# Designing an antibody Fv against a PIN domain-containing protein

Our target is a PIN domain-containing protein from the Microgenomates group: MQKFLVDTNVWIDFLNKRENAIDLINKLTQTGEVFSSILTIIELRAGWTDEKSRHFLPIFYAQTKIIDISIEIAELAGRFLQVYKTKGISLSTVDTIIGSTAIMENCQLVTGNKKDFPMPEIKLYEIEE

Here is our starting Fv, numbered sequentially along each chain, with H: marking heavy residues and L: light ones, while target residues go unprefixed: VH: EVQLVQSGAEVKKPGSSVKVSCKASGYTFDDDAFHWVRQAPGQSLEWIGYIKRKDGKTDYNQKFKNRATLTVDNPTNTAYMELSSLRSEDTAFYYCVNDLGYPDYWGQGTLVTVSS VL: DIQLTQSPSTLSASVGDRVTITCRASESKKKVSFLGITWFQQKPGKAPKLLMYAGKLLHSGVPSRFSGSGSGTEFTLTISSLQPDDFATYYCQQERNYRWSFGQGTKVEVK

Predicted complex (target, then binder):
Amino acid sequence: MQKFLVDTNVWIDFLNKRENAIDLINKLTQTGEVFSSILTIIELRAGWTDEKSRHFLPIFYAQTKIIDISIEIAELAGRFLQVYKTKGISLSTVDTIIGSTAIMENCQLVTGNKKDFPMPEIKLYEIEE
Amino acid sequence: EVQLVQSGAEVKKPGSSVKVSCKASGYTFDDDAFHWVRQAPGQSLEWIGYIKRKDGKTDYNQKFKNRATLTVDNPTNTAYMELSSLRSEDTAFYYCVNDLGYPDYWGQGTLVTVSS
Amino acid sequence: DIQLTQSPSTLSASVGDRVTITCRASESKKKVSFLGITWFQQKPGKAPKLLMYAGKLLHSGVPSRFSGSGSGTEFTLTISSLQPDDFATYYCQQERNYRWSFGQGTKVEVK
């Protein structure tokens, strides 16, 4: 059974009714299990008023399972930040946790911003088109 | 707290126009859309079109494309639906509906009667 | 535009009955999404009332005897045990690119 970890930017497009994101989420749901990092909740909520949150959060929770940040995920993310810093690459802490979640939970990462995830250990989902 | 309050009932002659208003209050949305839906007495629901508040983008059911005009006055938070070249078949309740992901806020409806 | 056909058009039922209403989308190059399906309940003289959205999510205050399901181009609304308050007309609605379509409605009436 395939497992997909969907990044926040895909959910933003889905909730904004972008046709390709809707089709993508439908395909993922029919193909396997859809997961999101608990950090995606923070990112979505930060961009919404109370009223907008009341409308959109139930839709979001209905489409995905949520993965918490485990100690193992946090340690792996910390290692990536340190290793890439020594290479002169400054990774986002949030993106690195999301990428580490995908690795530890054996998920394909679904994102519109592949360049934010340079780690070869991450299995990137190939979005058609 | 969220309210969509529509203008009152209208009686119109064939060939004339009607403009129905819908004032929204009790929420703060920056990307909502107003949809318009009508229902002839005893009949099913029929989508007319939408207008997005932020940029004024519209789209219409093909049936109404040449007769319906949707506008929004952002300072007053009021949407308008104008239907021209009225016919007796246009007798219906006209509803505005706010769309923020799903259509949970409906106006009370405006009865437009077209008769000679 | 996507056409929605509901069946049955009228359904006679008794309190306690299990009721199933079907909404079928017309053939289209793009699939209707289950997530874009909404169900409304309407009683005479009143505006439609949101019952379910995103195919299966109950609107606030809607009892759990209502459920939604669907796959492909066929979507259903089920009332597990009909109550007196449930005699009404039910409409399915779909949205794609902000364009809406409604089914013709299903009237659920007393047997």
């Amino acid at each position: 059974m395939q497992k997909f970890l969907v990044d926040t930017n895909v959910w933003i497009d889905f909730l904004n009714k972008r046709e390709n994101a809707i089709d993508l989420i439908n395909k993922l749901t029919q193909t396997g299990e859809v997961f999101s990092s608990i950090l995606t909740i923070i990112e979505l909520r930060a961009g919404w008023t109370d009223e907008k949150s009341r409308h959109f959060l139930p839709i979001f929770y209905a489409q995905t399972k949520i993965i918490d940040i485990s100690i193992e995920i946090a340690e792996l993310a910390g290692r990536f930040l340190q290793v890439y810093k020594t290479k002169g690459i400054s990774l986002s802490t949030v993106d690195t946790i999301i990428g580490s979640t995908a690795i530890m939970e054996n998920c394909q990462l679904v994102t519109g911003n592949k360049k934010d995830f340079p780690m070869p250990e991450i299995k990137l989902y190939e979005i058609e088109e | 707290e969220v309210q969509l309050v529509q203008s009152g009932a209208e009686v119109k002659k064939p060939g004339s126009s009607v403009k129905v208003s819908c004032k929204a209050s009790g929420y703060t949305f920056d990307d909502d859309a107003f949809h318009w839906v009508r229902q002839a007495p005893g009949q099913s629901l029929e989508w007319i079109g939408y207008i997005k508040r932020k940029d004024g983008k519209t789209d219409y059911n093909q049936k109404f494309k040449n007769r319906a005009t949707l506008t929004v006055d952002n300072p007053t938070n009021t949407a308008y639906m104008e239907l021209s070249s009225l016919r007796s078949e246009d007798t219906a309740f006209y509803y505005c509906v706010n769309d923020l992901g799903y259509p949970d806020y409906w106006g009370q409806g405006t009865l437009v009667t077209v008769s000679s | 535009d996507i056409q929605l056909t509901q069946s049955p058009s009228t359904l006679s039922a008794s309190v306690g009955d299990r009721v199933t209403i079907t909404c079928r989308a017309s053939e289209s190059k793009k699939k209707v999404s289950f997530l874009g399906i909404t169900w409304f309940q309407q009683k005479p003289g009143k505006a439609p009332k949101l019952l379910m959205y995103a195919g299966k999510l109950l609107h606030s205050g809607v009892p759990s005897r209502f459920s939604g399901s669907g796959s492909g181009t066929e979507f259903t609304l089920t009332i597990s045990s009909l109550q007196p308050d449930d005699f009404a007309t039910y409409y399915c609605q779909q949205e794609r690119n902000y364009r809406w379509s409604f089914g013709q409605g299903t009237k659920v009436e007393v047997k």

Every structure and binding outcome we discuss is a computer prediction, and none comes from an experiment.

## 1. L:S33→K

We begin with L:S33→K, and the predicted verdict is detrimental. This CDR-L1 serine hydrogen-bonds to the target's N26. With lysine, the binder cannot be placed reliably, so we can only suspect that a long, charged side chain fits poorly. The starting design remains the parent sequence, our best so far.

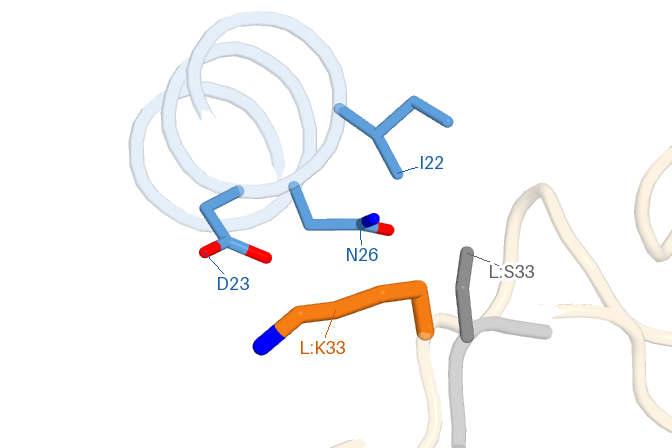
Here is L:S33→K near I22, D23 and N26, with the old side chain gray, the new one orange and target residues blue. Here and below, any dashes link polar atoms that lie close in one sampled model; the text follows the consensus of the predictions, so the two can differ.

## 2. H:L100→I, H:Y102→W and L:Y53→N

For H:L100→I, H:Y102→W and L:Y53→N together, computed affinity is about flat. In CDR-H3, isoleucine still rests against H55, while tryptophan leaves H55, keeps I59, adds F14, K17 and F56, and hydrogen-bonds to the L15 backbone. Meanwhile, framework position L:53 loses I59. Perhaps gains and losses cancel. We keep the parent sequence.

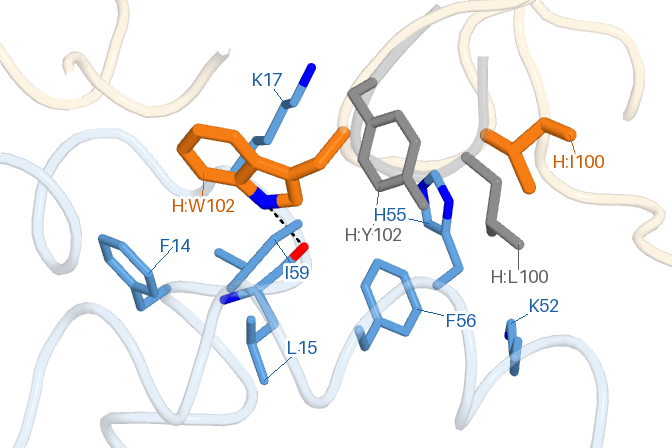
We see H:Y102→W and H:L100→I among F14, L15, K17, H55, F56 and I59.

## 3. H:Y27→S, H:D104→T and L:K30→G

The candidate bearing H:Y27→S, H:D104→T and L:K30→G is predicted to engage the target far more tightly than the parent sequence. Yet CDR-H1 gives up the tyrosine's contact with E51, and CDR-L1 loses a salt bridge to E19.

So look at CDR-H3. Threonine packs against H55 where aspartate hydrogen-bonded, and H55 now bonds to H:Y102 and the H:L100 backbone. The H:G101 backbone also bonds to K17. The loop may be better seated, though we cannot credit any single swap. All three carry forward.

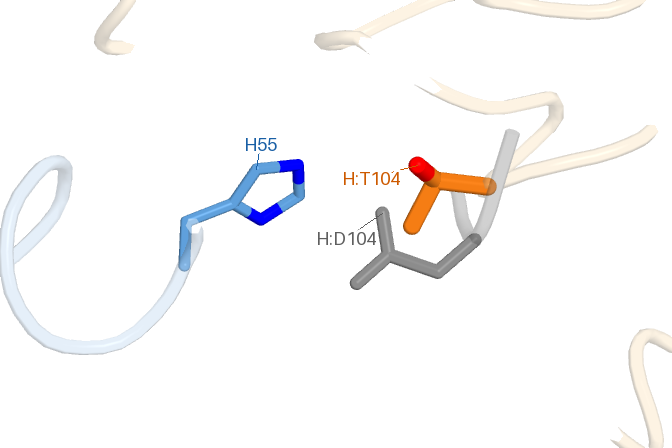
This is H:D104→T beside H55.

## 4. H:F29→Y and L:L57→P

With H:F29→Y and L:L57→P in place, the modelled hold loosens sharply. In CDR-H1, phenylalanine lies against E51, K52, H55 and F56. Tyrosine keeps only the first two, bonding to their backbones. In CDR-L2, proline abandons leucine's contacts with P58, I59 and A62. Either loss of packing could be responsible, and we keep neither swap.

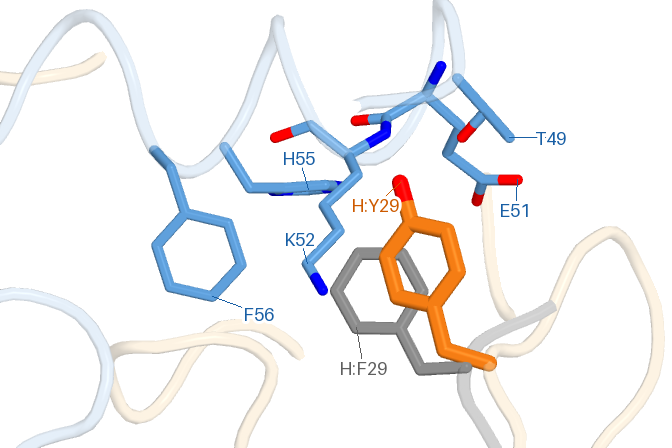
H:F29→Y appears with E51, K52, H55 and F56.

## 5. H:Y102→W

Now take H:Y102→W alone: the computed verdict is strongly detrimental. The parent's tyrosine hydrogen-bonds to H55 and sits against H55 and I59. We get no trustworthy structure with tryptophan, so contacts cannot explain the result, although the larger ring may not suit this version of the loop. Tyrosine stays.

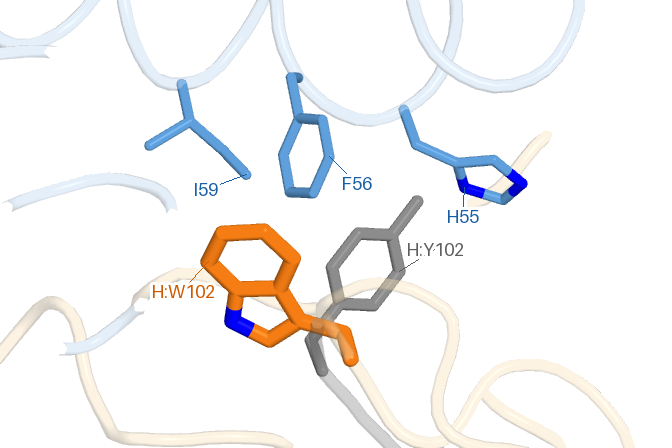
We see H:Y102→W near H55, F56 and I59.

## 6. L:E95→K

For L:E95→K, predicted affinity is far down. This CDR-L3 glutamate forms a salt bridge with K17. The candidate's placement is uncertain, but reversing the charge plausibly turns attraction into repulsion. We retain the glutamate.

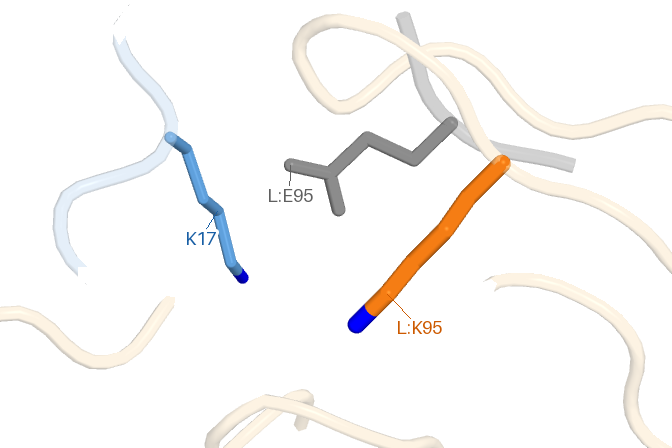
Here is L:E95→K beside K17.

## 7. H:P103→I

The binder bearing H:P103→I is expected to engage more tightly than the parent sequence. This CDR-H3 proline makes no lasting contact, whereas isoleucine reaches H55. Notice that the binder also shifts. The H:G101 backbone switches its hydrogen bond from K17 to H55, and H:Y102 leaves H55 to pack against F14 and bond to its backbone. Both added nonpolar contact and release from proline's backbone constraint may help. This becomes the parent sequence.

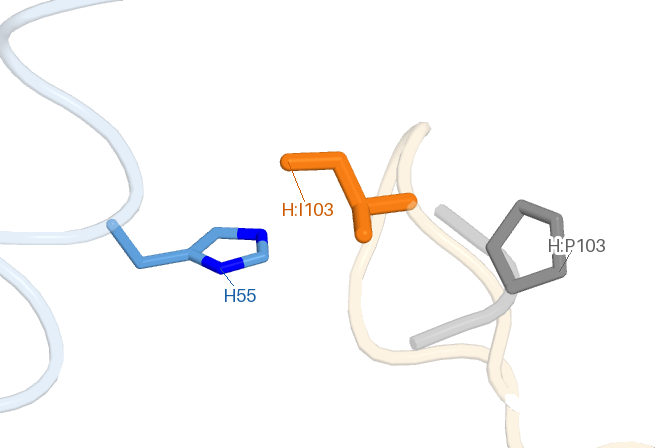
H:P103→I is shown next to H55.

## 8. H:L100→I

Once H:L100→I is present, the predicted hold loosens. Both isomers touch H55 and hydrogen-bond to it through the backbone. The losses are next door: H:G101's bond to H55 and H:Y102's contact with L15. Branching closer to the backbone may nudge the loop out of position. We stay with leucine.

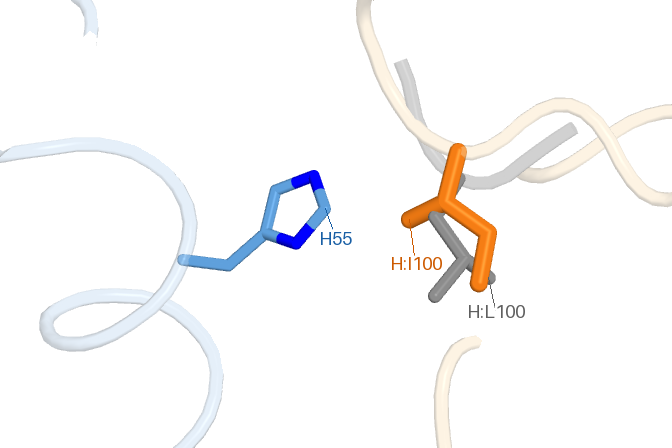
This is H:L100→I at H55.

## 9. H:Y102→W and L:N97→K

Next we pair H:Y102→W with L:N97→K, and the predicted verdict is beneficial. Tryptophan retains F14, K17 and I59, adds I22 and F56, and hydrogen-bonds to the backbone of L15 rather than F14. In CDR-L3, lysine turns a hydrogen bond with E19 into a salt bridge, although neighboring L:Y98 loses K17.

Why does this differ from candidate 5? The shift accompanying H:P103→I may make room for the ring, or lysine may supply the gain. We cannot separate the two swaps, and both carry forward.

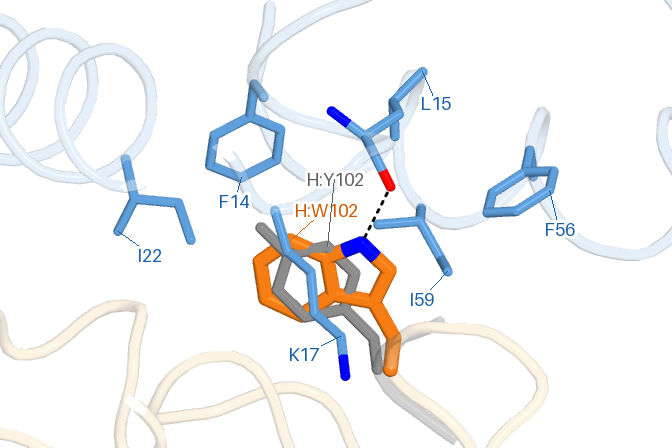
We see H:Y102→W among F14, L15, K17, I22, F56 and I59.

## 10. H:G101→R and L:Y53→E

With H:G101→R and L:Y53→E, computed affinity is down. Arginine reaches N16, K17 and F56, but brings its positive charge close to K52. Glutamate loses the tyrosine's packing against I59, and the salt bridge from H:D99 to K17 disappears. Repulsion and lost contacts probably outweigh arginine's extra reach, so the parent sequence stands.

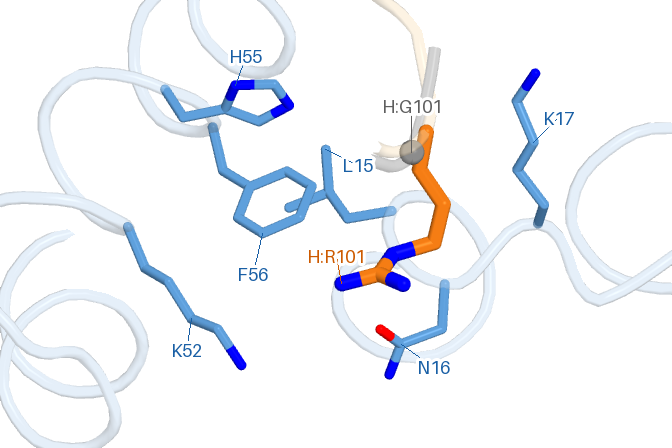
H:G101→R appears with N16, K17, K52, H55 and F56.

## 11. L:S33→N and L:L35→W

The candidate carrying L:S33→N and L:L35→W is modelled as binding far less tightly than the parent sequence. Locally, CDR-L1 gains contacts: asparagine bonds to both D23 and N26, and tryptophan extends to T29 and Q63, though its backbone bond to N26 goes. But in CDR-H3, H:D99 loses K17, H:L100 stops packing against H55, and H:G101 loses its bond there. Bulk on one loop may unseat another. We drop both swaps.

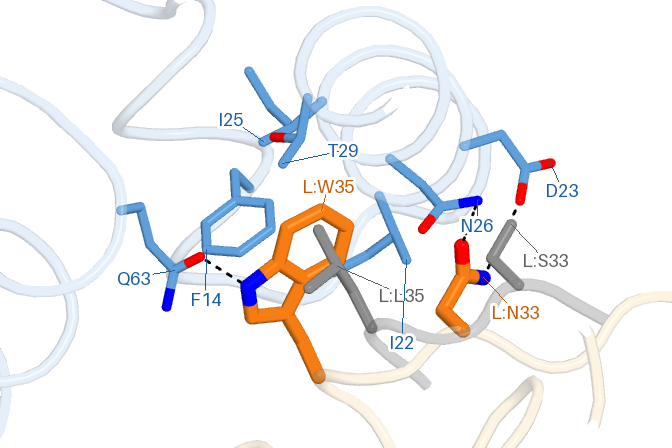
Here are L:L35→W and L:S33→N with F14, D23, I25, N26, T29 and Q63.

## 12. L:F34→T and L:L35→N

Put in L:F34→T and L:L35→N, and the expected hold loosens. Both parent residues hydrogen-bond to N26 through their backbones, and leucine nestles against F14, I25 and N26. Those contacts vanish, leaving threonine against I22 and asparagine just grazing K17. A polar side chain seems a poor match for leucine's largely nonpolar patch. Neither swap is kept.

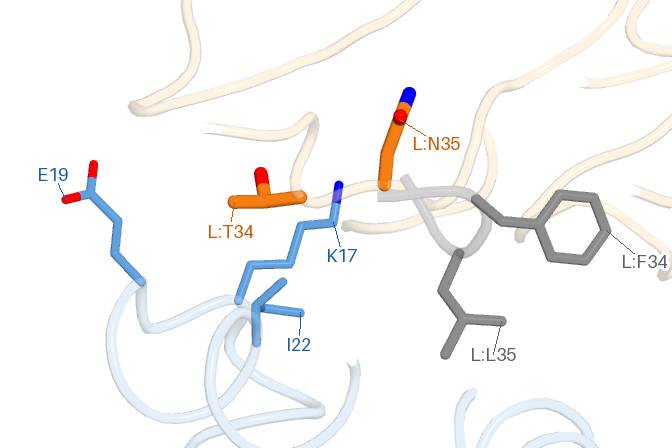
L:L35→N and L:F34→T appear near K17, E19 and I22, with the old binder laid onto the new pose.

## 13. H:F29→D, H:D31→E and H:L100→I

On H:F29→D, H:D31→E and H:L100→I, the computed verdict is heavily detrimental. Aspartate at H:29 forms a salt bridge with K52 but sacrifices the ring's broad packing, while lengthening H:D31 breaks the existing bridge to that lysine. Isoleucine keeps its H55 contacts. We appear to be paying an aromatic contact merely to relocate a salt bridge. The parent sequence stays.

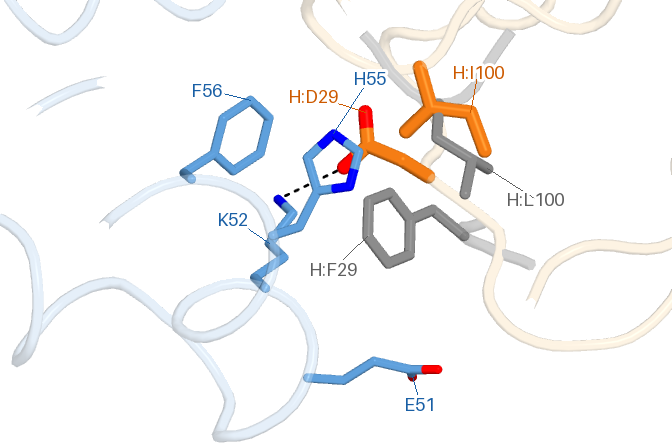
We see H:F29→D and H:L100→I with E51, K52, H55 and F56.

## 14. L:Y53→T and L:E95→Q

For L:Y53→T with L:E95→Q, predicted affinity is roughly level. Threonine only brushes I59, and glutamine replaces the K17 salt bridge with a hydrogen bond. H:D99 loses K17 too, but new backbone bonds, from H:G101 to K17 and H:W102 to H55, may compensate. A neutral partner for K17 thus seems tolerable here, though we carry neither swap forward.

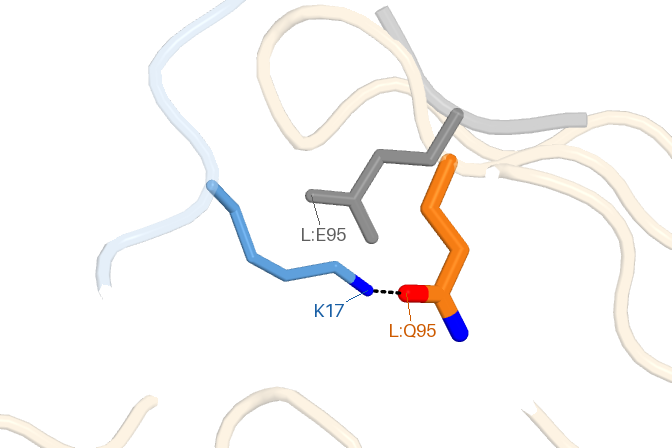
This is L:E95→Q beside K17.

## 15. H:L100→I

The binder bearing H:L100→I, now alongside H:W102, is predicted to engage less tightly than the parent sequence. Again its own H55 contacts survive, and the losses lie elsewhere: both H:F29 and H:W102 let go of F56. We can infer that leucine's shape helps position those rings, and leucine remains.

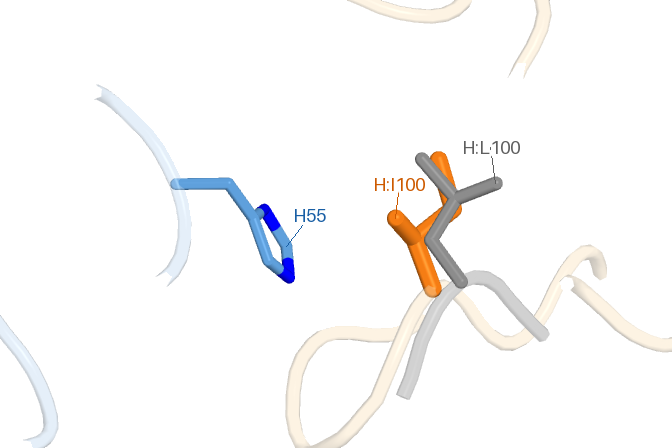
H:L100→I is drawn with H55.

## 16. H:F29→Y, H:L100→E and L:S33→D

Given H:F29→Y, H:L100→E and L:S33→D, the modelled hold loosens greatly. Glutamate leaves H55 and lands near the like-charged E51. Aspartate loses serine's contacts with N26 and D23, the latter another acid. Tyrosine bonds to N16 but packs only against K52. The binder shifts, and the salt bridges from H:D31 and H:D99 break. Charge repulsion is a likely contributor, and we discard all three.

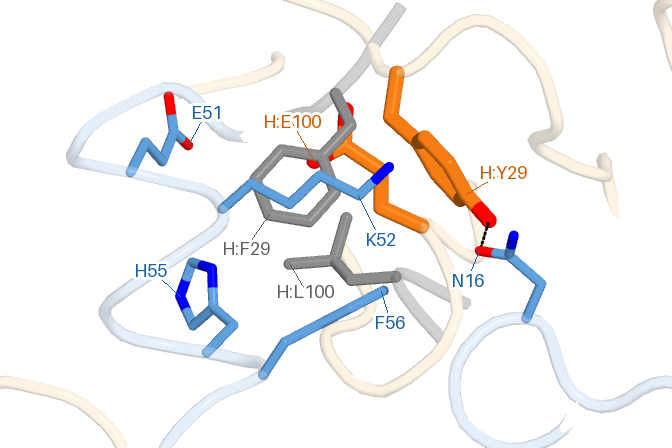
Here are H:F29→Y and H:L100→E with N16, E51, K52, H55 and F56.

## 17. H:L100→T, L:K31→R and L:G36→L

Consider H:L100→T, L:K31→R and L:G36→L: the predicted verdict is detrimental. In CDR-L1, leucine gains K17 and I22, while arginine finds no stable partner. In CDR-H3, threonine scarcely reaches H55, and H:G101 loses its bond there. A weaker grip around H55 may outweigh the new packing. The parent sequence is unchanged.

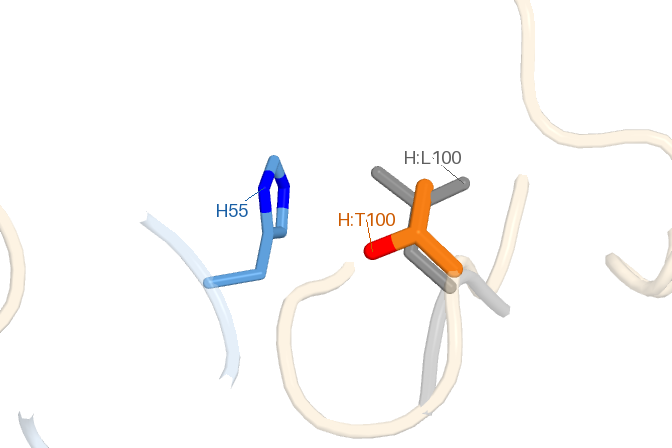
We see H:L100→T next to H55.

## What this target wants from a binder

Our best design is candidate 9, predicted to bind far better than the start. It carries H:Y27→S, H:Y102→W, H:P103→I, H:D104→T, L:K30→G and L:N97→K.

Here is its sequence: VH: EVQLVQSGAEVKKPGSSVKVSCKASGSTFDDDAFHWVRQAPGQSLEWIGYIKRKDGKTDYNQKFKNRATLTVDNPTNTAYMELSSLRSEDTAFYYCVNDLGWITYWGQGTLVTVSS VL: DIQLTQSPSTLSASVGDRVTITCRASESKGKVSFLGITWFQQKPGKAPKLLMYAGKLLHSGVPSRFSGSGSGTEFTLTISSLQPDDFATYYCQQERKYRWSFGQGTKVEVK

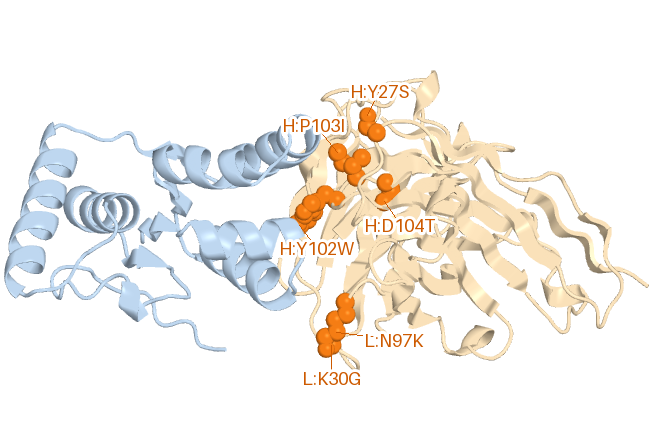
The whole final complex has the target in pale blue and the binder in pale orange, with side chains that differ from the start as orange spheres.

So what should we take away? The predictions favor a CDR-H3 fitted closely around H55, with leucine at H:100, glycine at H:101 and isoleucine at H:103 supplying packing and backbone hydrogen bonds. They favor an aromatic ring at H:102 facing F14, I22, F56 and I59, although tryptophan accompanies a gain only alongside H:I103 and L:K97. Phenylalanine at H:29 and leucine at L:35 extend the nonpolar contact.

Around that core, they favor complementary charges: H:D31 for K52, H:D99 and L:E95 for K17, L:R96 for D23, and L:K97 for E19. A small, neutral serine at L:33 suits D23 and N26. There appears to be some latitude at L:53, and for glutamine at L:95.

What should we avoid? The clearest predicted penalties, from single swaps, argue against lysine at L:33 or L:95, isoleucine at H:100, and assuming tryptophan suits H:102 in every setting. The combined swaps also caution against placing like charges together, adding polarity at H:29 or H:100, and making L:35 bulkier or polar. And whenever a side chain gains contacts, check what the neighboring loops lose.